# Nanobody substitutions against a YCII-related domain-containing protein

The target was a YCII-related domain-containing protein from Alphaproteobacteria.

Target sequence: MAMKTFLALYMGSDTPMDPSSLSDETKTKGMAAWGQWMADHAAAVVDGGGPLGKTKKTGADGVSDIRNRVAGYVIVRAESHEAAAAMFENHPHFAIFPGDSVEIMERLPVPGQG

Starting nanobody, with both chains numbered sequentially as shown: QVQLVESGGGLVQPGGSLRLSCAASGSIASIYVIGWYRQAPGKQRELVAHISNRGTTGYADSVKGRFTISRDNAKNTVYLQMNSLKPEDTAVYYCNELGGWIRDWLNGDGDGGRSWGQGTQVTVSS

Backbone model:
Amino acid sequence: MAMKTFLALYMGSDTPMDPSSLSDETKTKGMAAWGQWMADHAAAVVDGGGPLGKTKKTGADGVSDIRNRVAGYVIVRAESHEAAAAMFENHPHFAIFPGDSVEIMERLPVPGQG
Amino acid sequence: QVQLVESGGGLVQPGGSLRLSCAASGSIASIYVIGWYRQAPGKQRELVAHISNRGTTGYADSVKGRFTISRDNAKNTVYLQMNSLKPEDTAVYYCNELGGWIRDWLNGDGDGGRSWGQGTQVTVSS
Repeated sequence: MAMKTFLALYMGSDTPMDPSSLSDETKTKGMAAWGQWMADHAAAVVDGGGPLGKTKKTGADGVSDIRNRVAGYVIVRAESHEAAAAMFENHPHFAIFPGDSVEIMERLPVPGQG
Repeated sequence: QVQLVESGGGLVQPGGSLRLSCAASGSIASIYVIGWYRQAPGKQRELVAHISNRGTTGYADSVKGRFTISRDNAKNTVYLQMNSLKPEDTAVYYCNELGGWIRDWLNGDGDGGRSWGQGTQVTVSS
């Protein structure tokens, strides 16, 4: 069975969230739900991910500081793009924590590596 | 909070075997997924194997078939059995909660607490 690899990006809102503004109840529930998500999908996880920091953009006009809304990531395997996206339904990032969404993209095979 | 301590590293010849231990200071059943990671000098830390609180396992392609992760709830320990060792397996090995970075993030501003243990050195040398 051919499995595909997906990069999932935890997308934040336009305003970065300050974790210190979250109630103890929200933190406790969110951590438990996140841990449970990891356990439920342990067989599919390739890289447990992490938070992402500030963004520098290197372009034709040089290097600048910008802000995108990418707050973190995880890498998973699944049979299809639809299956990968379904893994993140009701994810604690946006269901409990004030995240916006999760964006899932296939890590395409590099041509000529075959 | 539960602490995880690595042990069992050493010097071994190519093709040899080692068994690493990840011992918990409290109930390991309270940790949803535990992963073994490794970091060679000058390289990024990489996940090599993990096991959930329900026994589901996963492995990096580079170690699949050679490494086996297991857990013993009675001993509060997760093991990494490493067989057919190669020079490229040389690294410091760490255990930690998979996805545990959310706990560090929630601990807030400037408290960059150390969530990683000291690790255990594995050296595979001919």

Structures and outcomes alike were computed, not measured: each verdict below reflects how an interface was predicted to score, and whether any of these designs binds is unknown.

## The T56 edge, N107 and CDR1

Trial 1 made one substitution in CDR2, T to I at position 56. It ranked worse than the starting design, which therefore stayed the working design. T56 had rested against the target's A42 and A43, and I56 touched the same two residues. The contacts do not explain the fall.

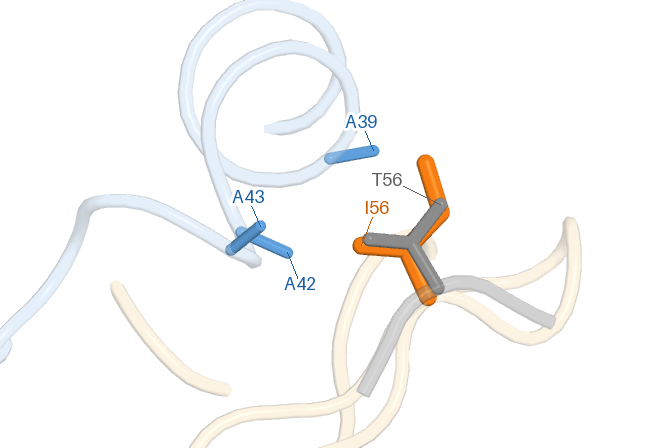
Close-up of T to I at position 56 in trial 1, with the old side chain gray, the new one orange and the target's A39, A42 and A43 blue. Each close-up shows one of several predicted models, with close polar atoms joined by dashes; a bond that most other predictions lack is treated as absent in the text.

Trial 2 turned to CDR3, with N to Q at position 107. Predicted affinity stayed about the same, and the substitution was not carried forward. Neither N107 nor Q107 held a steady contact with the target. The likely reason for the flat result is that one polar amide replaced another at a spot the target did not feel.

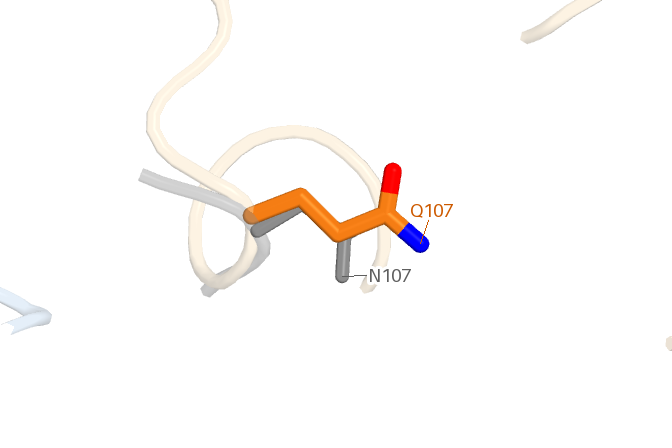
Close-up of N to Q at position 107, where no target residue is close enough to be drawn.

Trial 3 moved to CDR1, with V to L at position 33. Predicted binding was far weaker, and the working design was unchanged. V33 had packed against the target's M38 and A39. With L33 the model found no dependable placement for the binder, so no replacement contacts could be read. Leucine is larger than valine, and there may have been no room for the extra bulk.

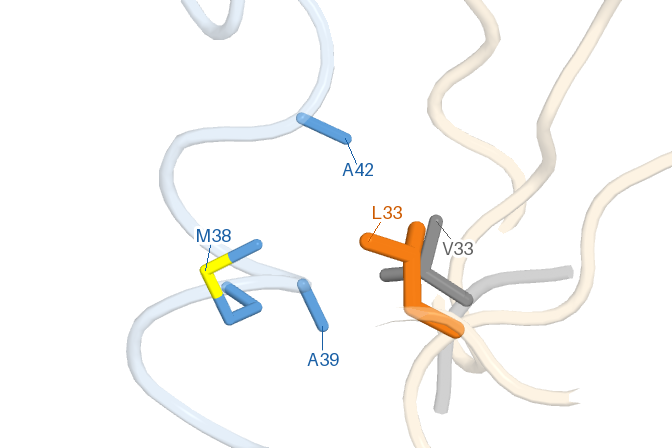
Close-up of V to L at position 33, with the target's M38, A39 and A42.

## CDR2 and CDR3 changed together

Trial 4 combined three substitutions: G to Y at position 58 in CDR2, and R to K at 103 and L to I at 106 in CDR3. The trio ranked better, and all three were carried into a new working design. G58 had made no steady contact, whereas Y58 lay against the target's V46 and R77. K103 kept the contact with M31 that R103 had made. I106 kept L106's contacts with M31 and F97 and added K27. Elsewhere, the H50 side chain gained a hydrogen bond to the backbone of V45, while I102 lost its contact with F97. The added tyrosine surface may have helped, but the three changes were never separated, so none can be credited alone.

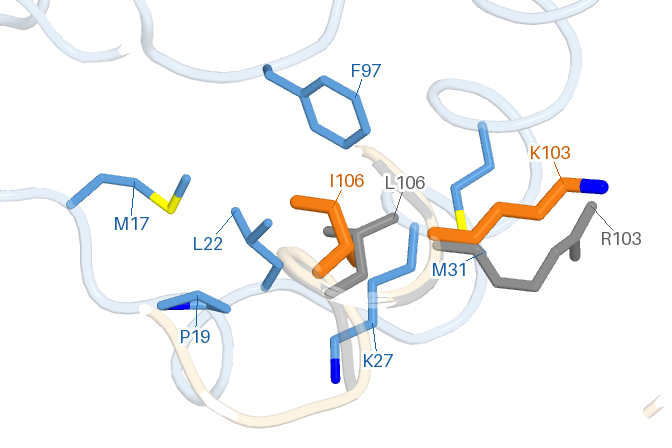
Close-up of L to I at position 106 and R to K at position 103, with the target's M17, P19, L22, K27, M31 and F97.

Trial 5 also combined three: S to G at position 52 in CDR2, and L to F at 98 and R to D at 114 in CDR3. It scored far below the working design, which stayed as it was. S52 had touched the target's A39, and L98 had packed on M38, V45 and G48; R114 had no steady contact to lose. The variant gave no trustworthy binding arrangement, so its new contacts are unknown. The bulk of phenylalanine is one possible cause, though the trial could not tell it apart from the other two changes.

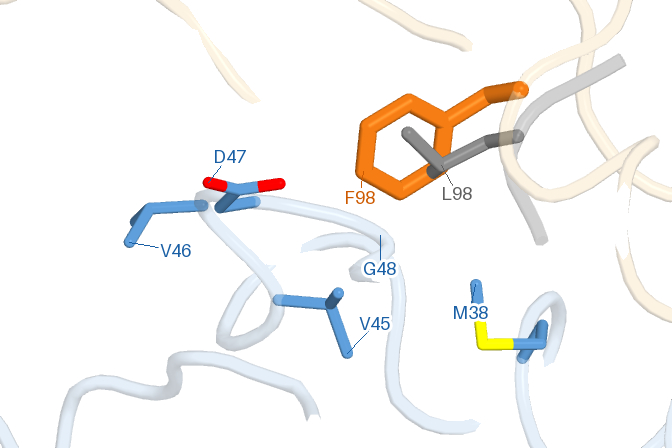
Close-up of L to F at position 98, with the target's M38, V45, V46, D47 and G48.

## CDR2 along the A39 to A43 stretch

Trial 6 repeated T to I at position 56, now on the updated working design. This time it ranked about level, and it was not adopted. I56 again kept both of T56's contacts, with A42 and A43 of the target. Around it, H50 gained contact with V45, and W105 with W34 and A71, while W101 lost W34. These shifts brought no net predicted gain, and the contacts do not show why the result differed from trial 1.

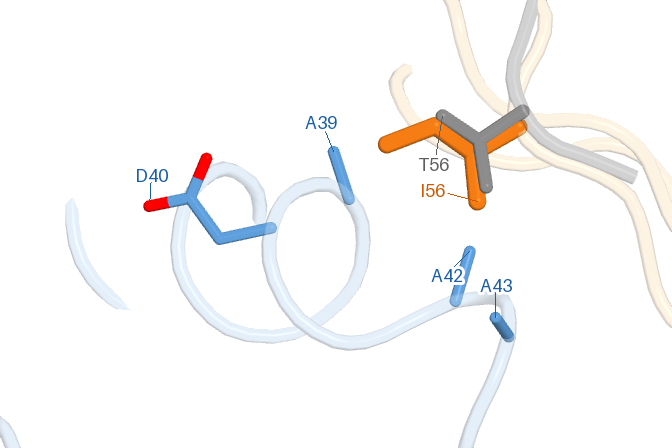
Close-up of T to I at position 56 in trial 6, with the target's A39, D40, A42 and A43.

Trial 7 tested N to K at position 53. Predicted affinity fell, and the working design was kept. N53 had only grazed the target's A39, whereas K53 formed a hydrogen bond with Q36. The new bond makes the fall surprising. Perhaps holding a long, flexible lysine in place cost more than the bond returned.

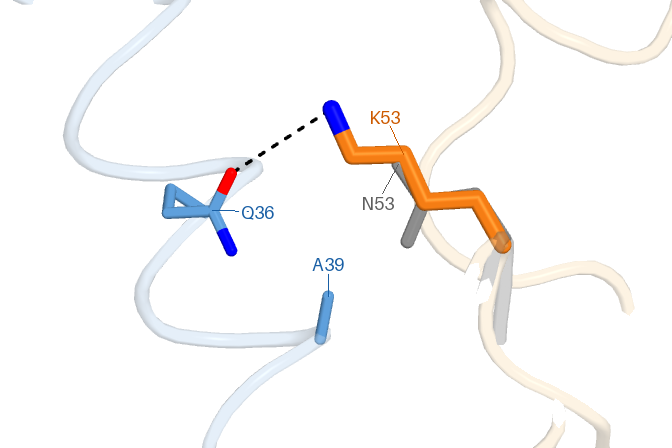
Close-up of N to K at position 53, with the target's Q36 and A39.

Trial 8 joined three substitutions across the loops: Y to Q at position 32 in CDR1, H to R at 50 in CDR2, and I to T at 102 in CDR3. Predicted binding was far weaker, and none was carried forward. Y32 had packed on the target's G35, Q36 and A39, but Q32 reached only G35. R50 kept the side-chain hydrogen bonds to the backbone of A42 and V45, though its packing moved from A42 to V45. T102 still touched W34. Nearby, T56 lost A42 and A43, and Y58 lost V46, while W105 gained A71. Losing the aromatic ring at 32 may have contributed, but the trial did not isolate it.

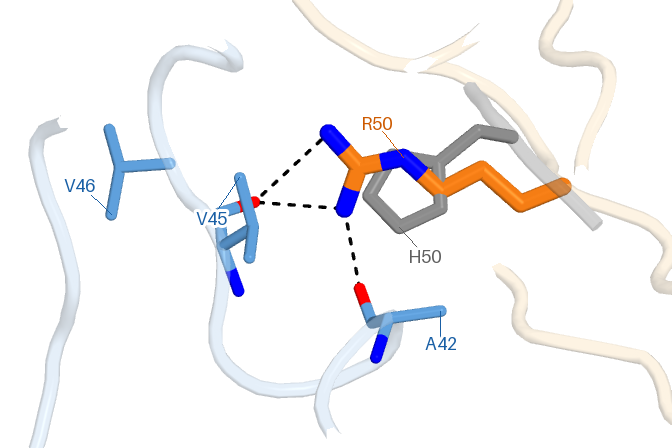
Close-up of H to R at position 50, with the target's A42, V45 and V46.

## L98, H50 and I106

Trial 9 made a single change in CDR3, L to V at position 98. It scored above the working design and replaced it. L98 had packed on the target's M38, V45 and G48; V98 kept only M38. Fewer contacts do not explain a better rank. A smaller hydrophobic side chain may simply have sat there with less crowding.

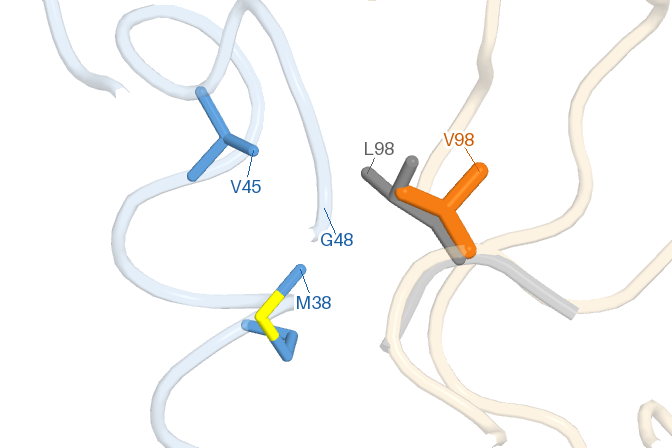
Close-up of L to V at position 98, with the target's M38, V45 and G48.

Trial 10 returned to CDR2 with H to M at position 50. The variant ranked far worse, so H50 stayed. The histidine side chain had hydrogen-bonded to the backbone of the target's A42 and V45 while also packing on A42. With M50 the model settled on no reliable pose. Methionine is a poor substitute for histidine's hydrogen bonding, which is the likeliest reason for the drop.

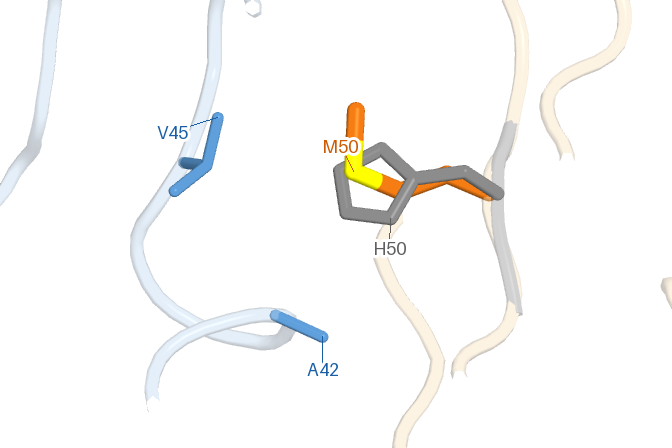
Close-up of H to M at position 50, the variant laid onto the earlier design's pose, with the target's A42 and V45.

Trial 11 tested I to S at position 106 in CDR3. Predicted affinity fell by a large margin, and I106 was retained. The isoleucine had packed on the target's K27, M31 and F97; the serine lost all three and came only loosely near P19. H50 gained V45 and W105 gained W34, while W101 lost W34. A small polar side chain probably could not replace the hydrophobic surface that had met M31 and F97.

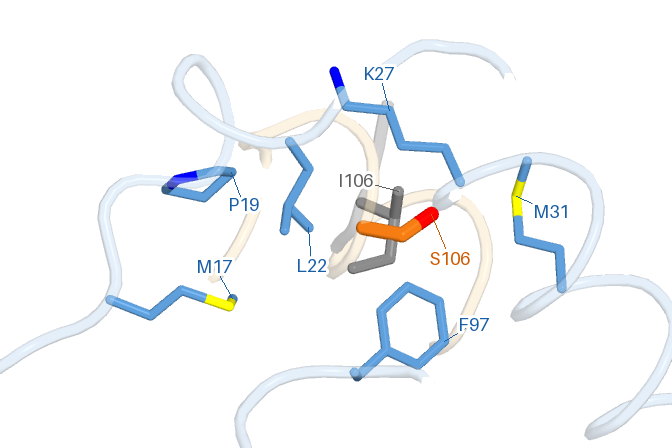
Close-up of I to S at position 106, with the target's M17, P19, L22, K27, M31 and F97.

## T56, G99 and the neighbors of A39

Trial 12 tried T to I at position 56 once more, on the design now carrying V98. Predicted binding was essentially unchanged, and the working design stood. As before, I56 touched the target's A42 and A43 just as T56 had. The extra hydrophobic character of isoleucine apparently bought nothing here.

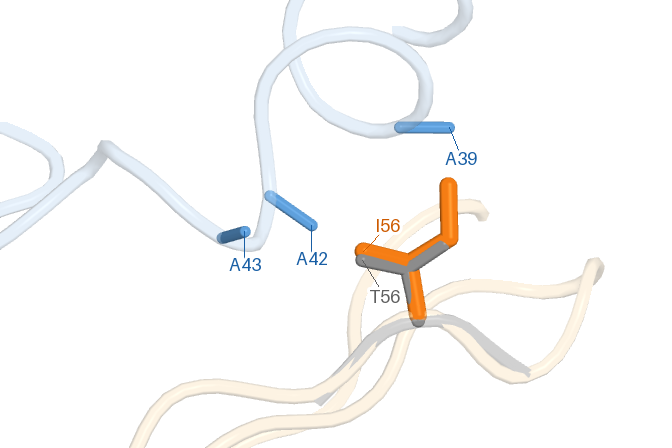
Close-up of T to I at position 56 in trial 12, with the target's A39, A42 and A43.

Trial 13 brought together V to E at position 33 in CDR1, T to D at 57 in CDR2 and G to I at 99 in CDR3. The combination ranked far worse and was dropped. V33 had packed on the target's M38 and A39, T57 had lain at the margin of A43, and G99 had come only lightly against M38 and G48. No dependable arrangement emerged for the variant. Placing a charged glutamate against M38 and A39 is a plausible cause, but all three changes arrived at once.

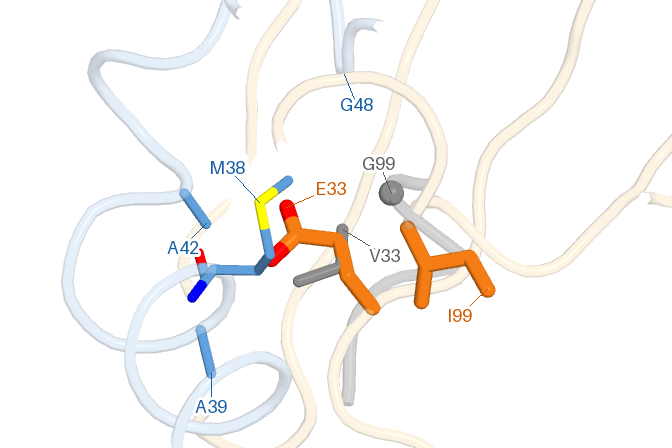
Close-up of V to E at position 33 and G to I at position 99, the variant laid onto the earlier design's pose, with the target's M38, A39, A42 and G48.

Trial 14 took one of those changes alone, G to I at position 99. It ranked worse, though not by the large margin of trial 13, and G99 was kept. I99 gained firm contacts with the target's W34 and M38. Y32 also gained A32, H50 gained V45 and I102 gained M31, but W101 lost W34. More contact did not mean a better prediction; the added bulk may have disturbed an arrangement suited to glycine.

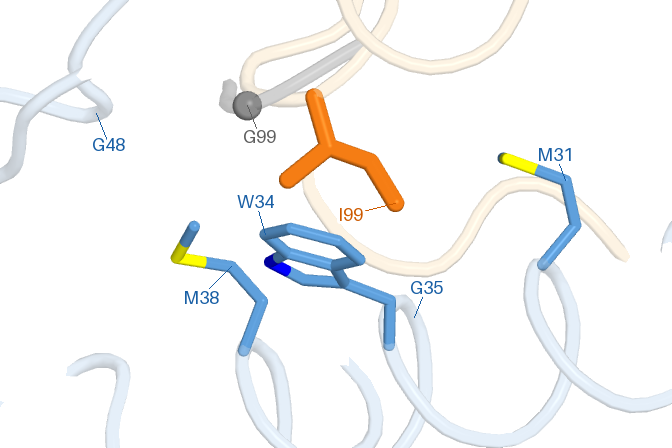
Close-up of G to I at position 99, with the target's M31, W34, G35, M38 and G48.

Trial 15 placed S to R at position 52 in CDR2. It scored far below the working design, and the serine remained. S52 had packed on the target's A39, but with R52 the predicted complex lost any clear placement. Arginine is much larger than serine and carries a charge, so it probably did not fit where a small side chain had met a small alanine.

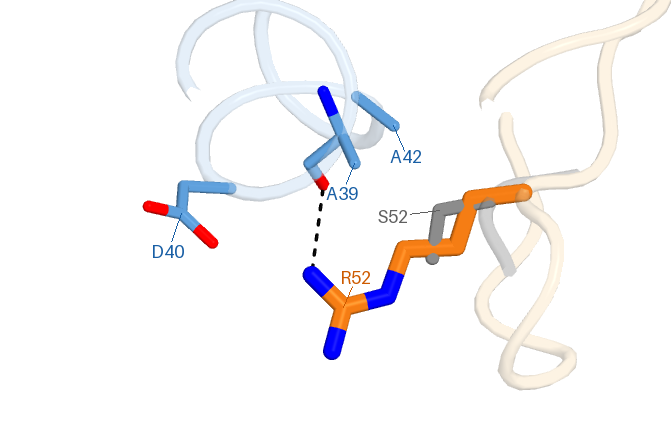
Close-up of S to R at position 52, with the target's A39, D40 and A42.

## CDR1 with I106, then W105

Trial 16 combined Y to D at position 32 and V to I at 33, both in CDR1, with I to L at 106 in CDR3. Predicted binding was far weaker, and all three were set aside. D32 kept the target's G35 but lost Q36 and A39. I33 held M38 and A39 and added A42, and L106 kept K27, M31 and F97. The clearest loss was therefore at 32, where a small charged side chain replaced an aromatic one. That makes Y32D a suspect, not a proven cause.

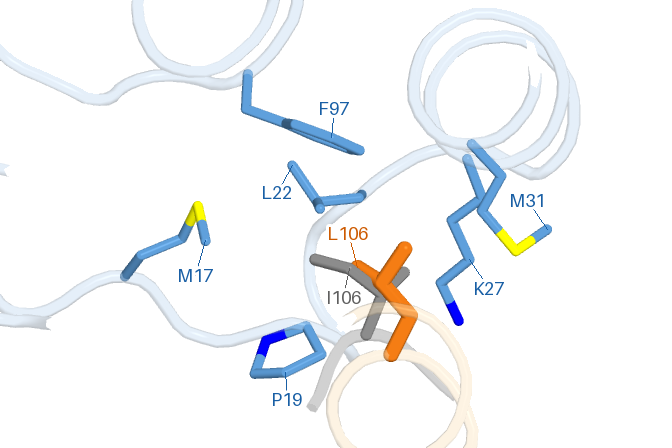
Close-up of I to L at position 106, with the target's M17, P19, L22, K27, M31 and F97.

Trial 17 replaced W with I at position 105 in CDR3. The variant ranked better and became the new working design. W105 had packed on the target's M17, P51 and A71, while I105 kept only P51. The contact list does not account for the gain; a smaller hydrophobic side chain may have been easier to accommodate.

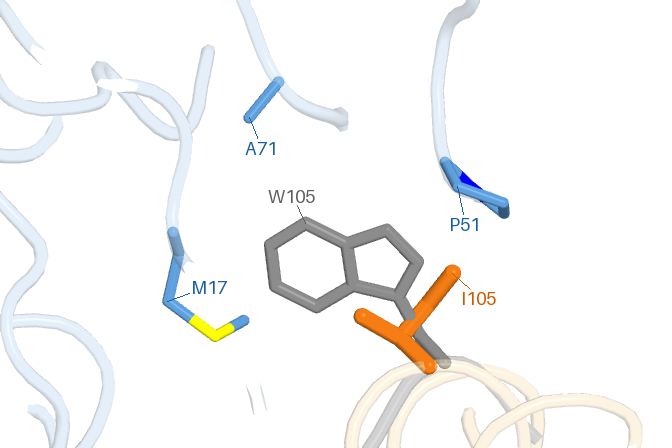
Close-up of W to I at position 105, with the target's M17, P51 and A71.

## The best design and what this target wanted

The design from trial 17 was the best overall, and it ranked far better than the start in the predictions. It carried G58Y, L98V, R103K, W105I and L106I.

Final binder sequence: QVQLVESGGGLVQPGGSLRLSCAASGSIASIYVIGWYRQAPGKQRELVAHISNRGTTYYADSVKGRFTISRDNAKNTVYLQMNSLKPEDTAVYYCNEVGGWIKDIINGDGDGGRSWGQGTQVTVSS

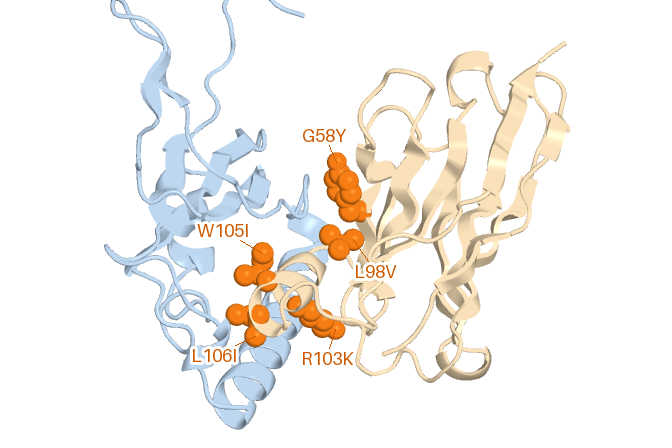
The whole final complex, with the target pale blue, the binder pale orange and the side chains that differ from the start shown as orange spheres.

The predictions favored a compact, well-fitted surface against the target's helical stretch from G35 to A43. V33 was best left as valine: leucine alone was costly, and isoleucine and glutamate each appeared in combinations that fell sharply. Y32 probably needed its aromatic ring, although its two polar replacements were tested only alongside other changes. S52 favored a small side chain; arginine failed alone, and glycine appeared only in a losing trio. H50 was worth keeping for its hydrogen bonds to the backbone of A42 and V45, since methionine ranked far worse. Arginine kept those bonds within another losing trio, so the bonds alone may not suffice.

In CDR3, the predictions favored modest hydrophobic side chains: valine at 98 and isoleucine at 105. Position 106 needed a hydrophobic side chain facing M31 and F97, and serine there was a clear mistake to avoid by these predictions. The choice between isoleucine and leucine was less certain, because both swaps came in groups. Glycine at 99 was preferred over isoleucine.

Tyrosine at 58 and lysine at 103 entered with a successful trio, so their separate value is unknown. At 53, lysine was unfavorable despite its new hydrogen bond. T56 offered little to gain from isoleucine, and N107 was indifferent to glutamine.

Two prominent contacts were never tested. W101 spanned Y10, W34, G49, G50 and P51 and hydrogen-bonded to the backbone of G48 and G49, while R54 formed a salt bridge with D40. Both seemed sensible to preserve. K64 sat near the target's R77, a pairing of like charges that was also left untested.

The broader lesson was that contact counts alone were a poor guide. L98V and W105I ranked better with fewer contacts, while G99I and N53K ranked worse after gaining them. For this target, the predictions favored fit over added reach.